A lysine near the C-terminus of the target, a C_GCAxxG_C_C family protein from Desulfuribacillus, is the most distinctive residue of the site examined here. It lends a positive charge to a surface otherwise made largely of hydrophobic helix residues and acidic side chains. The binder is a 115-residue nanobody.

Target sequence: METVTTAEVAKDKAMEAFKQKSNCCESMIRTSIELLELPIPPEVVNMGRFFQKGVAGSGCVCGALAGGMMILGYVLHDHPRGLEAAKKFEQGFREQNSSTCCRVIHKKQGMLNKITGSGCCSLTGNSAELLFSIIEEYKGE

Starting nanobody: QVQLQESGGGLVQAGGSLRLSCAVSGIRAGFANMYWYRQAPGKQRELVAIIYFVDITEYADSAKGRFTISRDNTKNTVYLQMDNLKPEDTAVYYCNARYLGKEYWGQGTQVTVSS

Modelled complex:
């Protein structure tokens, strides 16, 4: 039986939102609201506005991580293992990107870009994929 | 392939109770927004109850206080508990799922409430 995984759809949608000028935090929030049809106003995406290139542009913490964490808080706030899910997201993000700070990640990706061509759009997509895989794991309990 | 199969309908006297079930396959009901609708003879289909992905519930005014929507993720099944039934509740009841921007419908189950 072929089923479309939520994580695969979330990856593509988050990358599309990023290409359409959402920052990575906004992209994570927008993707979640739209795919899960959350009963919250679409203006909530604006909460991600000042996480471009970290908190207030400070270079840390990455907006994709921050946005995903806010979604986890909304989705899993009453889950008895919600903090475990949050730690799994942070740890998985760090494993994928070597750091939680945009400045560090961008610097490493910039060097790697000359070799491989990776970028922030890909980071945002991978972060959404990770986020939704964790949500699916913990909401399915 | 996504399928929704309703069951639990039937004939019941006014004041009685029924529990409808919606067995879901092909998607995880706990990862979808799930809906019950009903359509009475000669009337338009109307929303009865919602359980959102985040387990927030909403009810039509006609159902509040009498109907309860719930979900059992281990059985991938959504329920509608209907108490204190009235003849006005007679309708075909439909399960509906919205999942990743797509909408799925069941075939419906008949509920008939006699006076």
């Amino acid at each position: 039986m072929e089923t479309v995984t939520t994580a695969e759809v979330a990856k593509d949608k988050a990358m599309e939102a990023f290409k359409q000028k959402s920052n990575c935090c906004e992209s994570m929030i927008r993707t979640s609201i739209e795919l899960l049809e959350l009963p919250i106003p679409p203006e909530v995406v604006n909460m991600g506005r000042f996480f471009q290139k970290g908190v207030a542009g400070s270079g840390c913490v990455c907006g994709a991580l921050a946005g995903g964490m806010m979604i986890l808080g909304y989705v899993l706030h009453d889950h008895p293992r919600g903090l475990e899910a949050a730690k799994k997201f942070e740890q998985g993000f760090r494993e994928q990107n070597s750091s939680t700070c945009c400045r560090v990640i961008h610097k490493k990706q910039g060097m790697l870009n000359k070799i491989t061509g990776s970028g922030c759009c890909s980071l945002t997509g991978n972060s959404a994929e990770l986020l939704f895989s964790i949500i699916e794991e913990y909401k399915g309990e | 392939q996504v399928q929704l199969q309703e069951s639990g309908g039937g004939l019941v006297q006014a004041g009685g109770s029924l529990r409808l079930s919606c067995a879901v396959s092909g998607i995880r009901a706990g990862f979808a927004n799930m809906y019950w609708y009903r359509q009475a003879p000669g009337k338009q289909r109307e929303l009865v109850a919602i359980i959102y992905f985040v387990d927030i519930t909403e009810y039509a005014d006609s159902a509040k206080g009498r109907f309860t929507i719930s979900r059992d993720n281990t059985k991938n099944t959504v329920y509608l508990q209907m108490d204190n039934l009235k003849p006005e509740d007679t309708a075909v009841y439909y399960c509906n799922a919205r999942y990743l921007g797509k909408e799925y419908w069941g075939q419906g189950t008949q509920v008939t409430v006699s006076s």

All structures and outcomes are computed, with each change judged from a prediction of the interface and none measured. Residues are numbered sequentially along each chain, not by an antibody scheme. Every substitution is in the nanobody, and each round is made from and compared with the best design so far, the incumbent.

In the starting model, the nanobody's CDR2 meets that lysine, Lys139, and the target's Leu36, Pro39, Tyr74, Val75 and Ile135. CDR1 lies against target Thr6, Leu36, Glu37 and the C-terminal helix, while CDR3 reaches Thr6, Leu35 and Glu37.

Round 1 combines Phe31→Leu in CDR1 with Tyr52→Thr in CDR2, giving a poorer predicted binder. In the incumbent, Phe31 packs against target Thr6, Leu36, Ile135 and Glu136, and Tyr52 rests on target Pro39. The variant has no reliable docked structure. Both replacements are smaller and may cover less surface, but their effects cannot be separated.

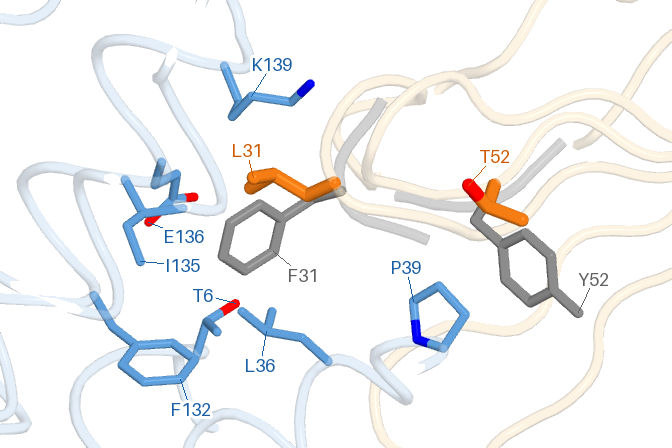
Phe31→Leu and Tyr52→Thr near target Thr6, Leu36, Pro39 and Ile135, with old side chains in gray, new ones in orange and target residues in blue. Throughout, dashed lines are the polar contacts of just the one model drawn; some don't hold up in repeat predictions, and the text doesn't count them.

In round 2, Arg28→Lys in CDR1 and Phe53→His in CDR2 come out behind in the prediction. Arg28 hydrogen-bonds to the backbone of target Glu136 and lies against Gly140. Phe53 sits among target Leu36, Val75, Ile135 and Lys139, and forms a backbone hydrogen bond with that lysine. The new complex is not confidently placed. A polar imidazole may suit this greasy patch poorly, although the lysine substitution could also contribute.

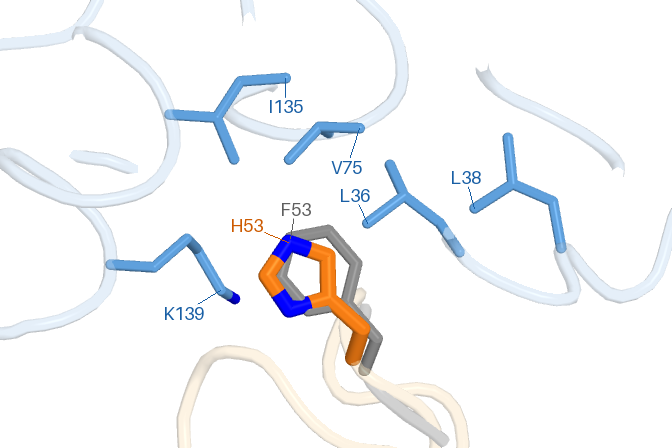
Phe53→His among target Leu36, Leu38, Val75, Ile135 and Lys139.

Round 3 tests Asp55→Tyr alone, in CDR2, and the change is predicted to be damaging. Aspartate forms a salt bridge with target Lys139, which a neutral tyrosine cannot make. Either the lost charge or the fit of the ring could matter, and without a dependable pose the cause stays open.

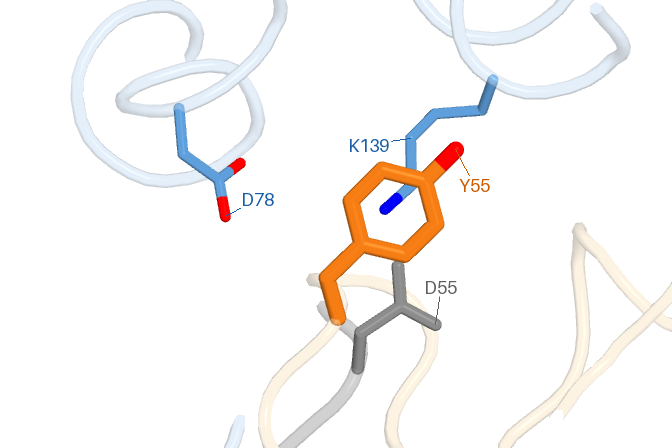
Asp55→Tyr beside target Asp78 and Lys139.

With Gly26→Arg in CDR1 and Val54→Trp in CDR2, round 4 yields a poorer predicted binder. Gly26 only grazes target Met1, whereas Val54 nestles against target Pro39, Tyr74 and Val75. The variant's placement is uncertain. An indole may be too large for the space valine occupies, though this pair does not isolate it.

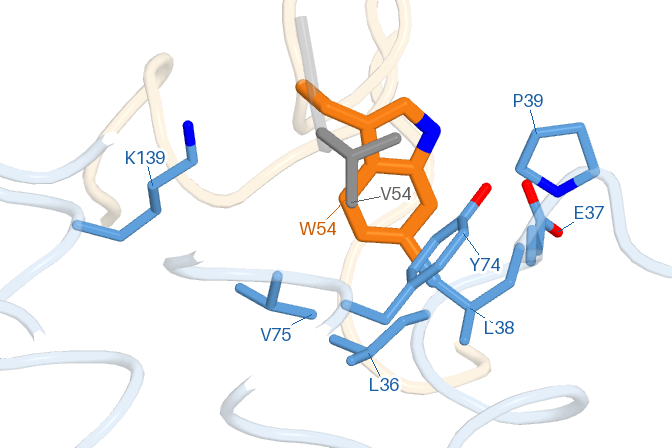
Val54→Trp near target Leu38, Pro39, Tyr74 and Val75.

Round 5 pairs Gly30→Arg in CDR1 with Phe53→Val in CDR2 and falls behind in the prediction. Gly30 just brushes target Lys139, so arginine would bring one positive charge near another. Valine has less reach than Phe53 into the patch around target Leu36 and Val75. No trustworthy pose emerges to show which change is responsible.

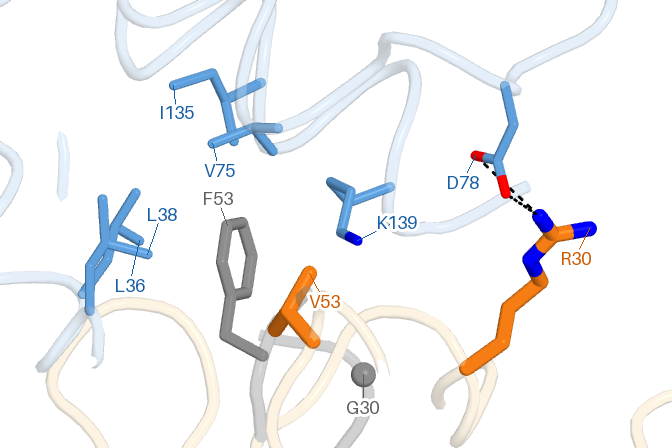
Phe53→Val and Gly30→Arg near target Leu36, Val75, Ile135 and Lys139.

Val54→Phe, the only substitution in round 6, makes a poorer predicted binder, again without a well-defined complex. Hydrophobic character is preserved at this CDR2 position, so shape is the likelier problem. Together with the tryptophan variant, this suggests that the space beside target Pro39, Tyr74 and Val75 suits a compact side chain.

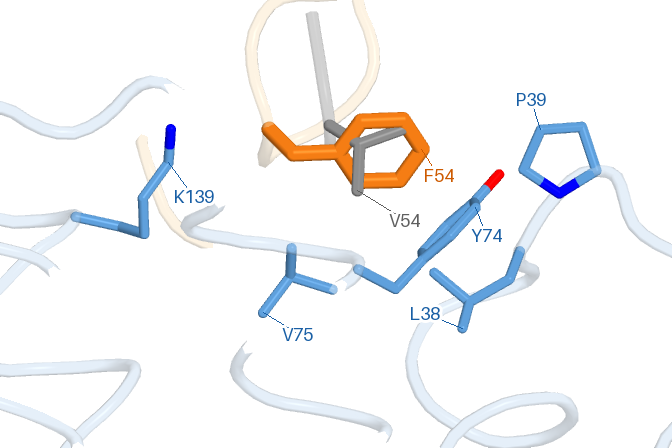
Val54→Phe beside target Pro39, Tyr74 and Val75.

Round 7 introduces Asp55→Trp in CDR2 and Tyr99→Ser in CDR3, which together are predicted to be tolerated. Trp55 gives up the salt bridge to target Lys139 and packs against target His77. Ser99 loses the tyrosine's hydrogen bond to target Thr6 and finds no lasting partner. The new packing may offset these losses, and neither polar contact appears indispensable. With no gain, the starting design remains the incumbent.

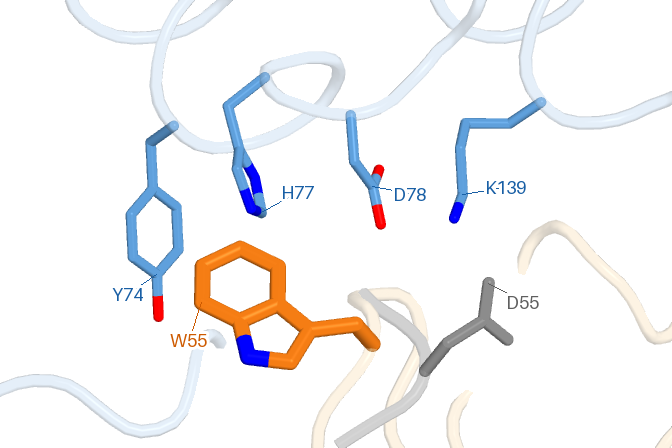
Asp55→Trp near target Tyr74, His77, Asp78 and Lys139.

In round 8, Gly26→Ala in CDR1 and Arg98→Tyr in CDR3 are predicted to be damaging. Gly26 is peripheral, but Arg98 both lies along target Glu37 and forms a salt bridge with it. Removing that charge pair is a plausible cause. However, the variant cannot be docked with confidence, and losing glycine's flexibility may also matter.

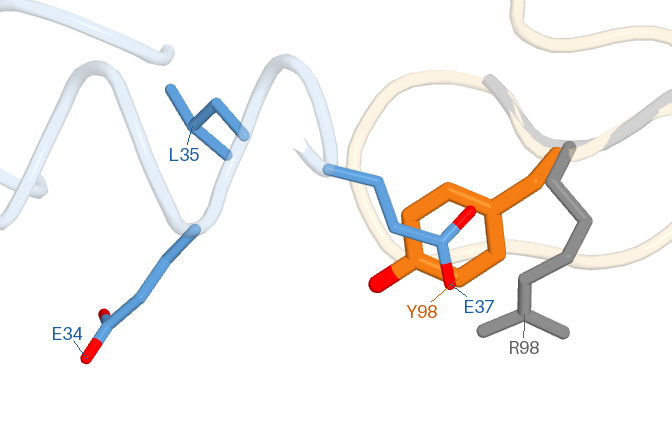
Arg98→Tyr near target Glu34, Leu35 and Glu37.

Round 9 makes the single CDR3 substitution Leu100→Met and produces a better predicted binder. Leucine packs against target Thr6 and Leu35. Methionine keeps both and also reaches target Val9 and Phe132. Its longer, unbranched side chain appears to extend further into the hydrophobic surface where these helices meet. The Met100 design becomes the incumbent.

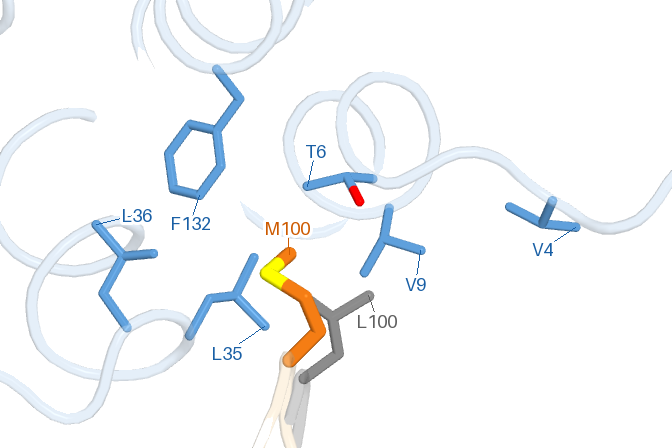
Leu100→Met among target Thr6, Val9, Leu35 and Phe132.

Arg28→Asn in CDR1, tested in round 10, leaves the prediction about level. The shorter asparagine loses the hydrogen bond to the backbone of target Glu136 and only skims that residue and Gly140. Meanwhile the nanobody's Phe31 gains packing against target Phe132. Arginine thus seems dispensable at this edge of the site, but the substitution is not carried forward.

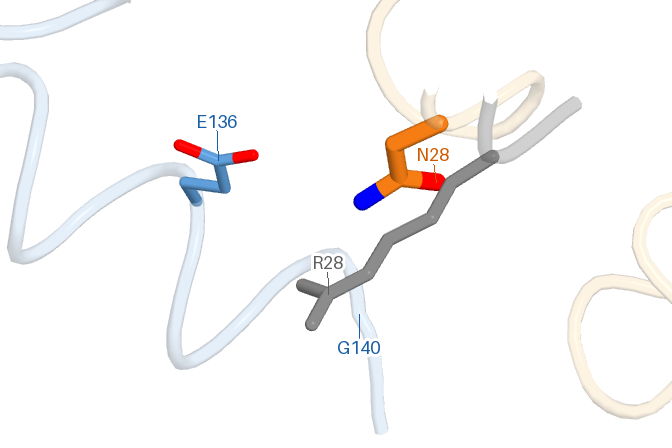
Arg28→Asn beside target Glu136 and Gly140.

Round 11 changes two CDR2 residues, Tyr52→Asp and Val54→Tyr, and comes out far behind in the prediction. The incumbent uses both positions to cover target Pro39, with Val54 also meeting Tyr74 and Val75. No credible pose is found for the variant. It puts a charge next to a nonpolar proline and another aromatic ring at position 54, and either could disrupt the packing.

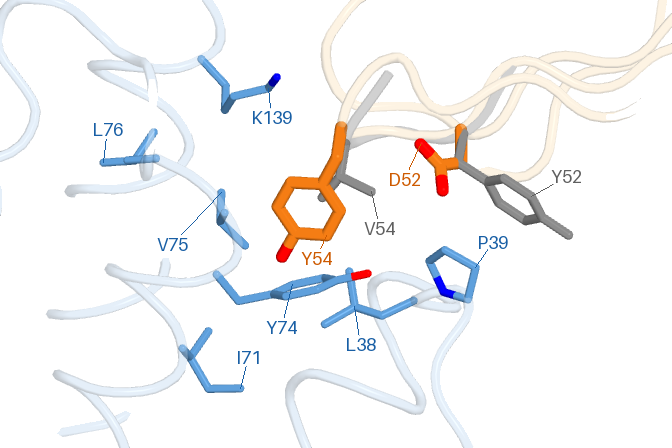
Val54→Tyr and Tyr52→Asp, laid onto the earlier design's pose, near target Pro39, Tyr74 and Val75.

Tyr52→Met and Phe53→Tyr, both in CDR2, make round 12 a much poorer predicted binder. Methionine removes the ring that rests on target Pro39. Tyrosine adds a hydroxyl where the incumbent's Phe53 is surrounded by target Leu36, Leu38, Val75, Ile135 and Lys139. Burying that hydroxyl could be costly, but the binding geometry is unresolved and neither change can be singled out.

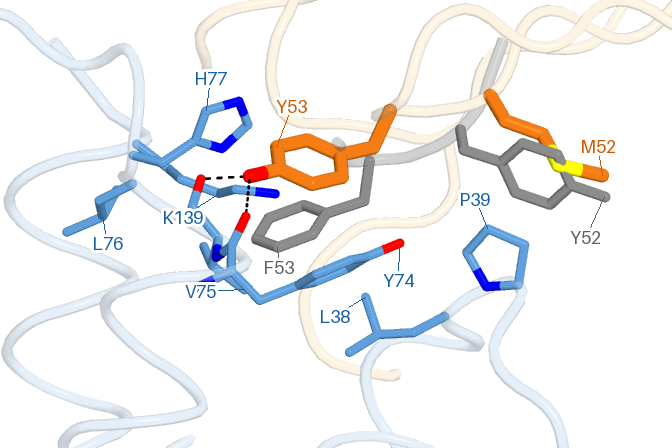
Phe53→Tyr and Tyr52→Met near target Leu38, Pro39, Val75 and Lys139.

In round 13, Asn33→Lys in CDR1 and Phe53→Arg in CDR2 are predicted to be severely damaging. Asn33 hydrogen-bonds to the backbone of target Leu36 and Glu37, a close approach that may leave little room for lysine. Arginine would carry a positive charge into the hydrophobic patch next to target Lys139. Both explanations are tentative, since the variant has no dependable pose.

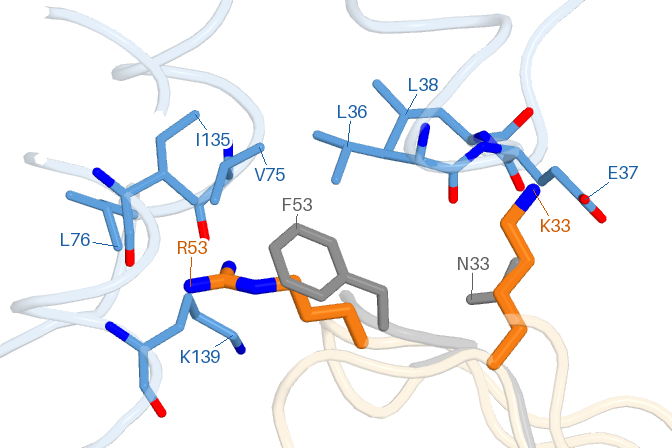
Phe53→Arg and Asn33→Lys, laid onto the earlier design's pose, near target Leu36, Glu37, Val75 and Lys139.

Round 14 combines the CDR2 neighbours Asp55→Asn and Ile56→Tyr, and the prediction puts it behind the incumbent. Asparagine removes the charge paired with target Lys139, while tyrosine enlarges a residue that only lightly touches target Pro39 and Tyr74. The new arrangement is uncertain. Because round 7 tolerates losing the salt bridge, that loss is not a sufficient explanation.

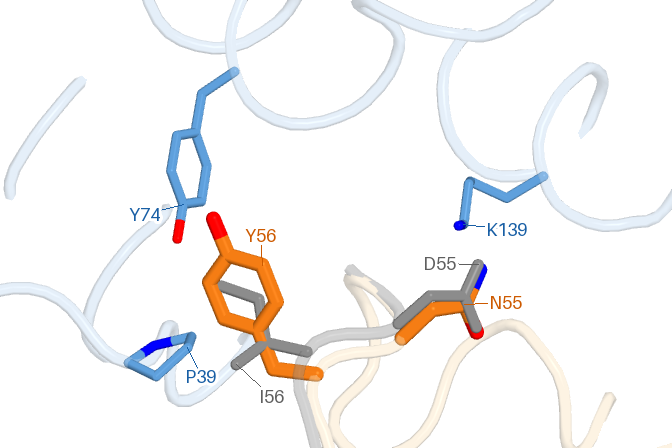
Ile56→Tyr and Asp55→Asn near target Pro39, Tyr74 and Lys139.

Round 15 brings together Phe31→Met in CDR1 and Phe53→Val in CDR2, giving a much better predicted binder. Met31 keeps target Thr6, Ile135 and Glu136, releases Leu36, and adds Phe132 and Lys139. Val53 loses the phenylalanine's packing but retains the backbone hydrogen bond to target Lys139. The nanobody's framework also approaches that lysine: Asn73 packs against it and hydrogen-bonds to its backbone, while Arg71 brings a like charge nearby. Nanobody Asn33 loses its bond to target Leu36.

Replacing both rings may let the nanobody settle differently against the C-terminal helix. Val53 also appears in the poorer variant of round 5, with Arg30 and without either methionine, so context evidently matters and neither substitution earns the credit alone. Both are carried forward.

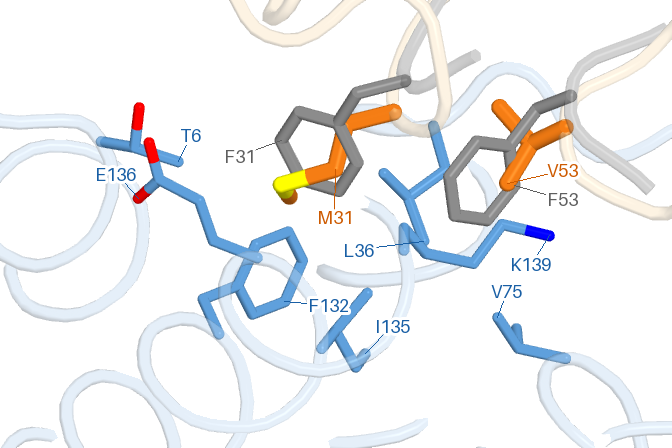
Phe31→Met and Phe53→Val near target Leu36, Phe132, Ile135, Glu136 and Lys139.

In round 16, Asn33→Val in CDR1 and Tyr99→His in CDR3 are predicted to be advantageous. Val33 gives up the hydrogen bond to the backbone of target Glu37 and makes only glancing contact with it and Leu36. His99 likewise trades a hydrogen bond to target Thr6 for a light touch. The nanobody's Arg71 no longer sits close to target Lys139, but its Asp55 also loses the salt bridge there. Relief of repulsion may help, though the contacts do not clearly explain the gain. This variant becomes the incumbent.

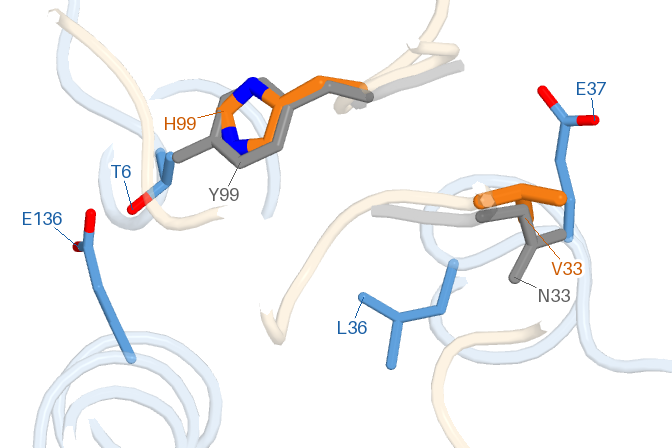
Asn33→Val and Tyr99→His near target Thr6, Leu36 and Glu37.

Round 17 tries Val53→Lys in CDR2 with Arg98→His in CDR3, and it comes out far behind in the prediction. Val53 holds the backbone hydrogen bond to target Lys139, and lysine here would place like charges together beside a hydrophobic patch. Histidine, shorter and mostly neutral, is unlikely to sustain Arg98's salt bridge to target Glu37. With no convincing pose, either or both may be responsible.

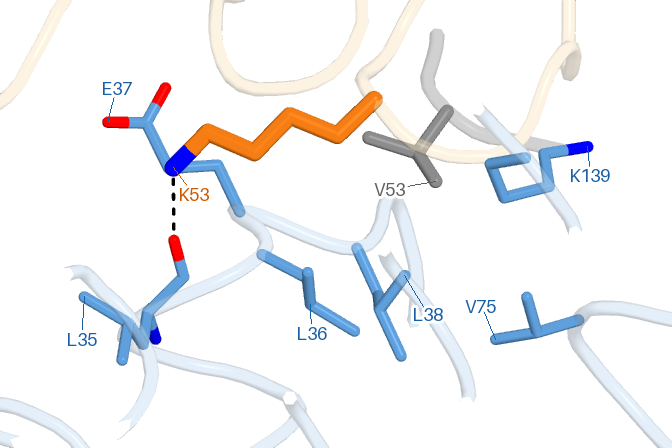
Val53→Lys near target Leu36, Leu38, Val75 and Lys139.

The best design overall is that of round 16, carrying Phe31→Met, Asn33→Val, Phe53→Val, Tyr99→His and Leu100→Met. It is a far better predicted binder than the starting nanobody, and its interface is modelled with confidence.

Final nanobody: QVQLQESGGGLVQAGGSLRLSCAVSGIRAGMAVMYWYRQAPGKQRELVAIIYVVDITEYADSAKGRFTISRDNTKNTVYLQMDNLKPEDTAVYYCNARHMGKEYWGQGTQVTVSS

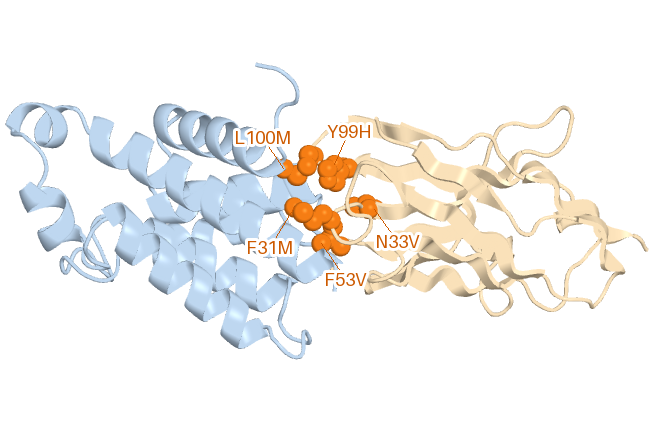
The whole final complex, with the target in pale blue, the nanobody in pale orange and the side chains that differ from the start as orange spheres.

Against this target, the predictions favor flexible hydrophobic side chains on the helices and compact ones in CDR2. Nanobody Met100, the only gain isolated by a single substitution, covers target Thr6, Val9, Leu35 and Phe132, while Met31 lies along Phe132, Ile135, Glu136 and Lys139. Val54 fits against target Pro39, Tyr74 and Val75, and Tyr52 adds a ring over the proline. Alongside Met31, valine suffices at position 53 and keeps the backbone hydrogen bond to target Lys139. Arg98 supplies the salt bridge to target Glu37.

At the rim, nanobody Arg28 and framework residues Asn73 and Thr74 pack against the target's last residues, Lys139 to Glu141. Polar contacts from positions 28, 33, 55 and 99 appear dispensable, and Asp55 even ends up near the like charge of target Asp78. The predictions disfavor aromatic bulk at position 54. On the weaker evidence of paired substitutions, they also argue against polar or positive side chains at 53, a positive charge at 30, and replacing Tyr52 or Arg98.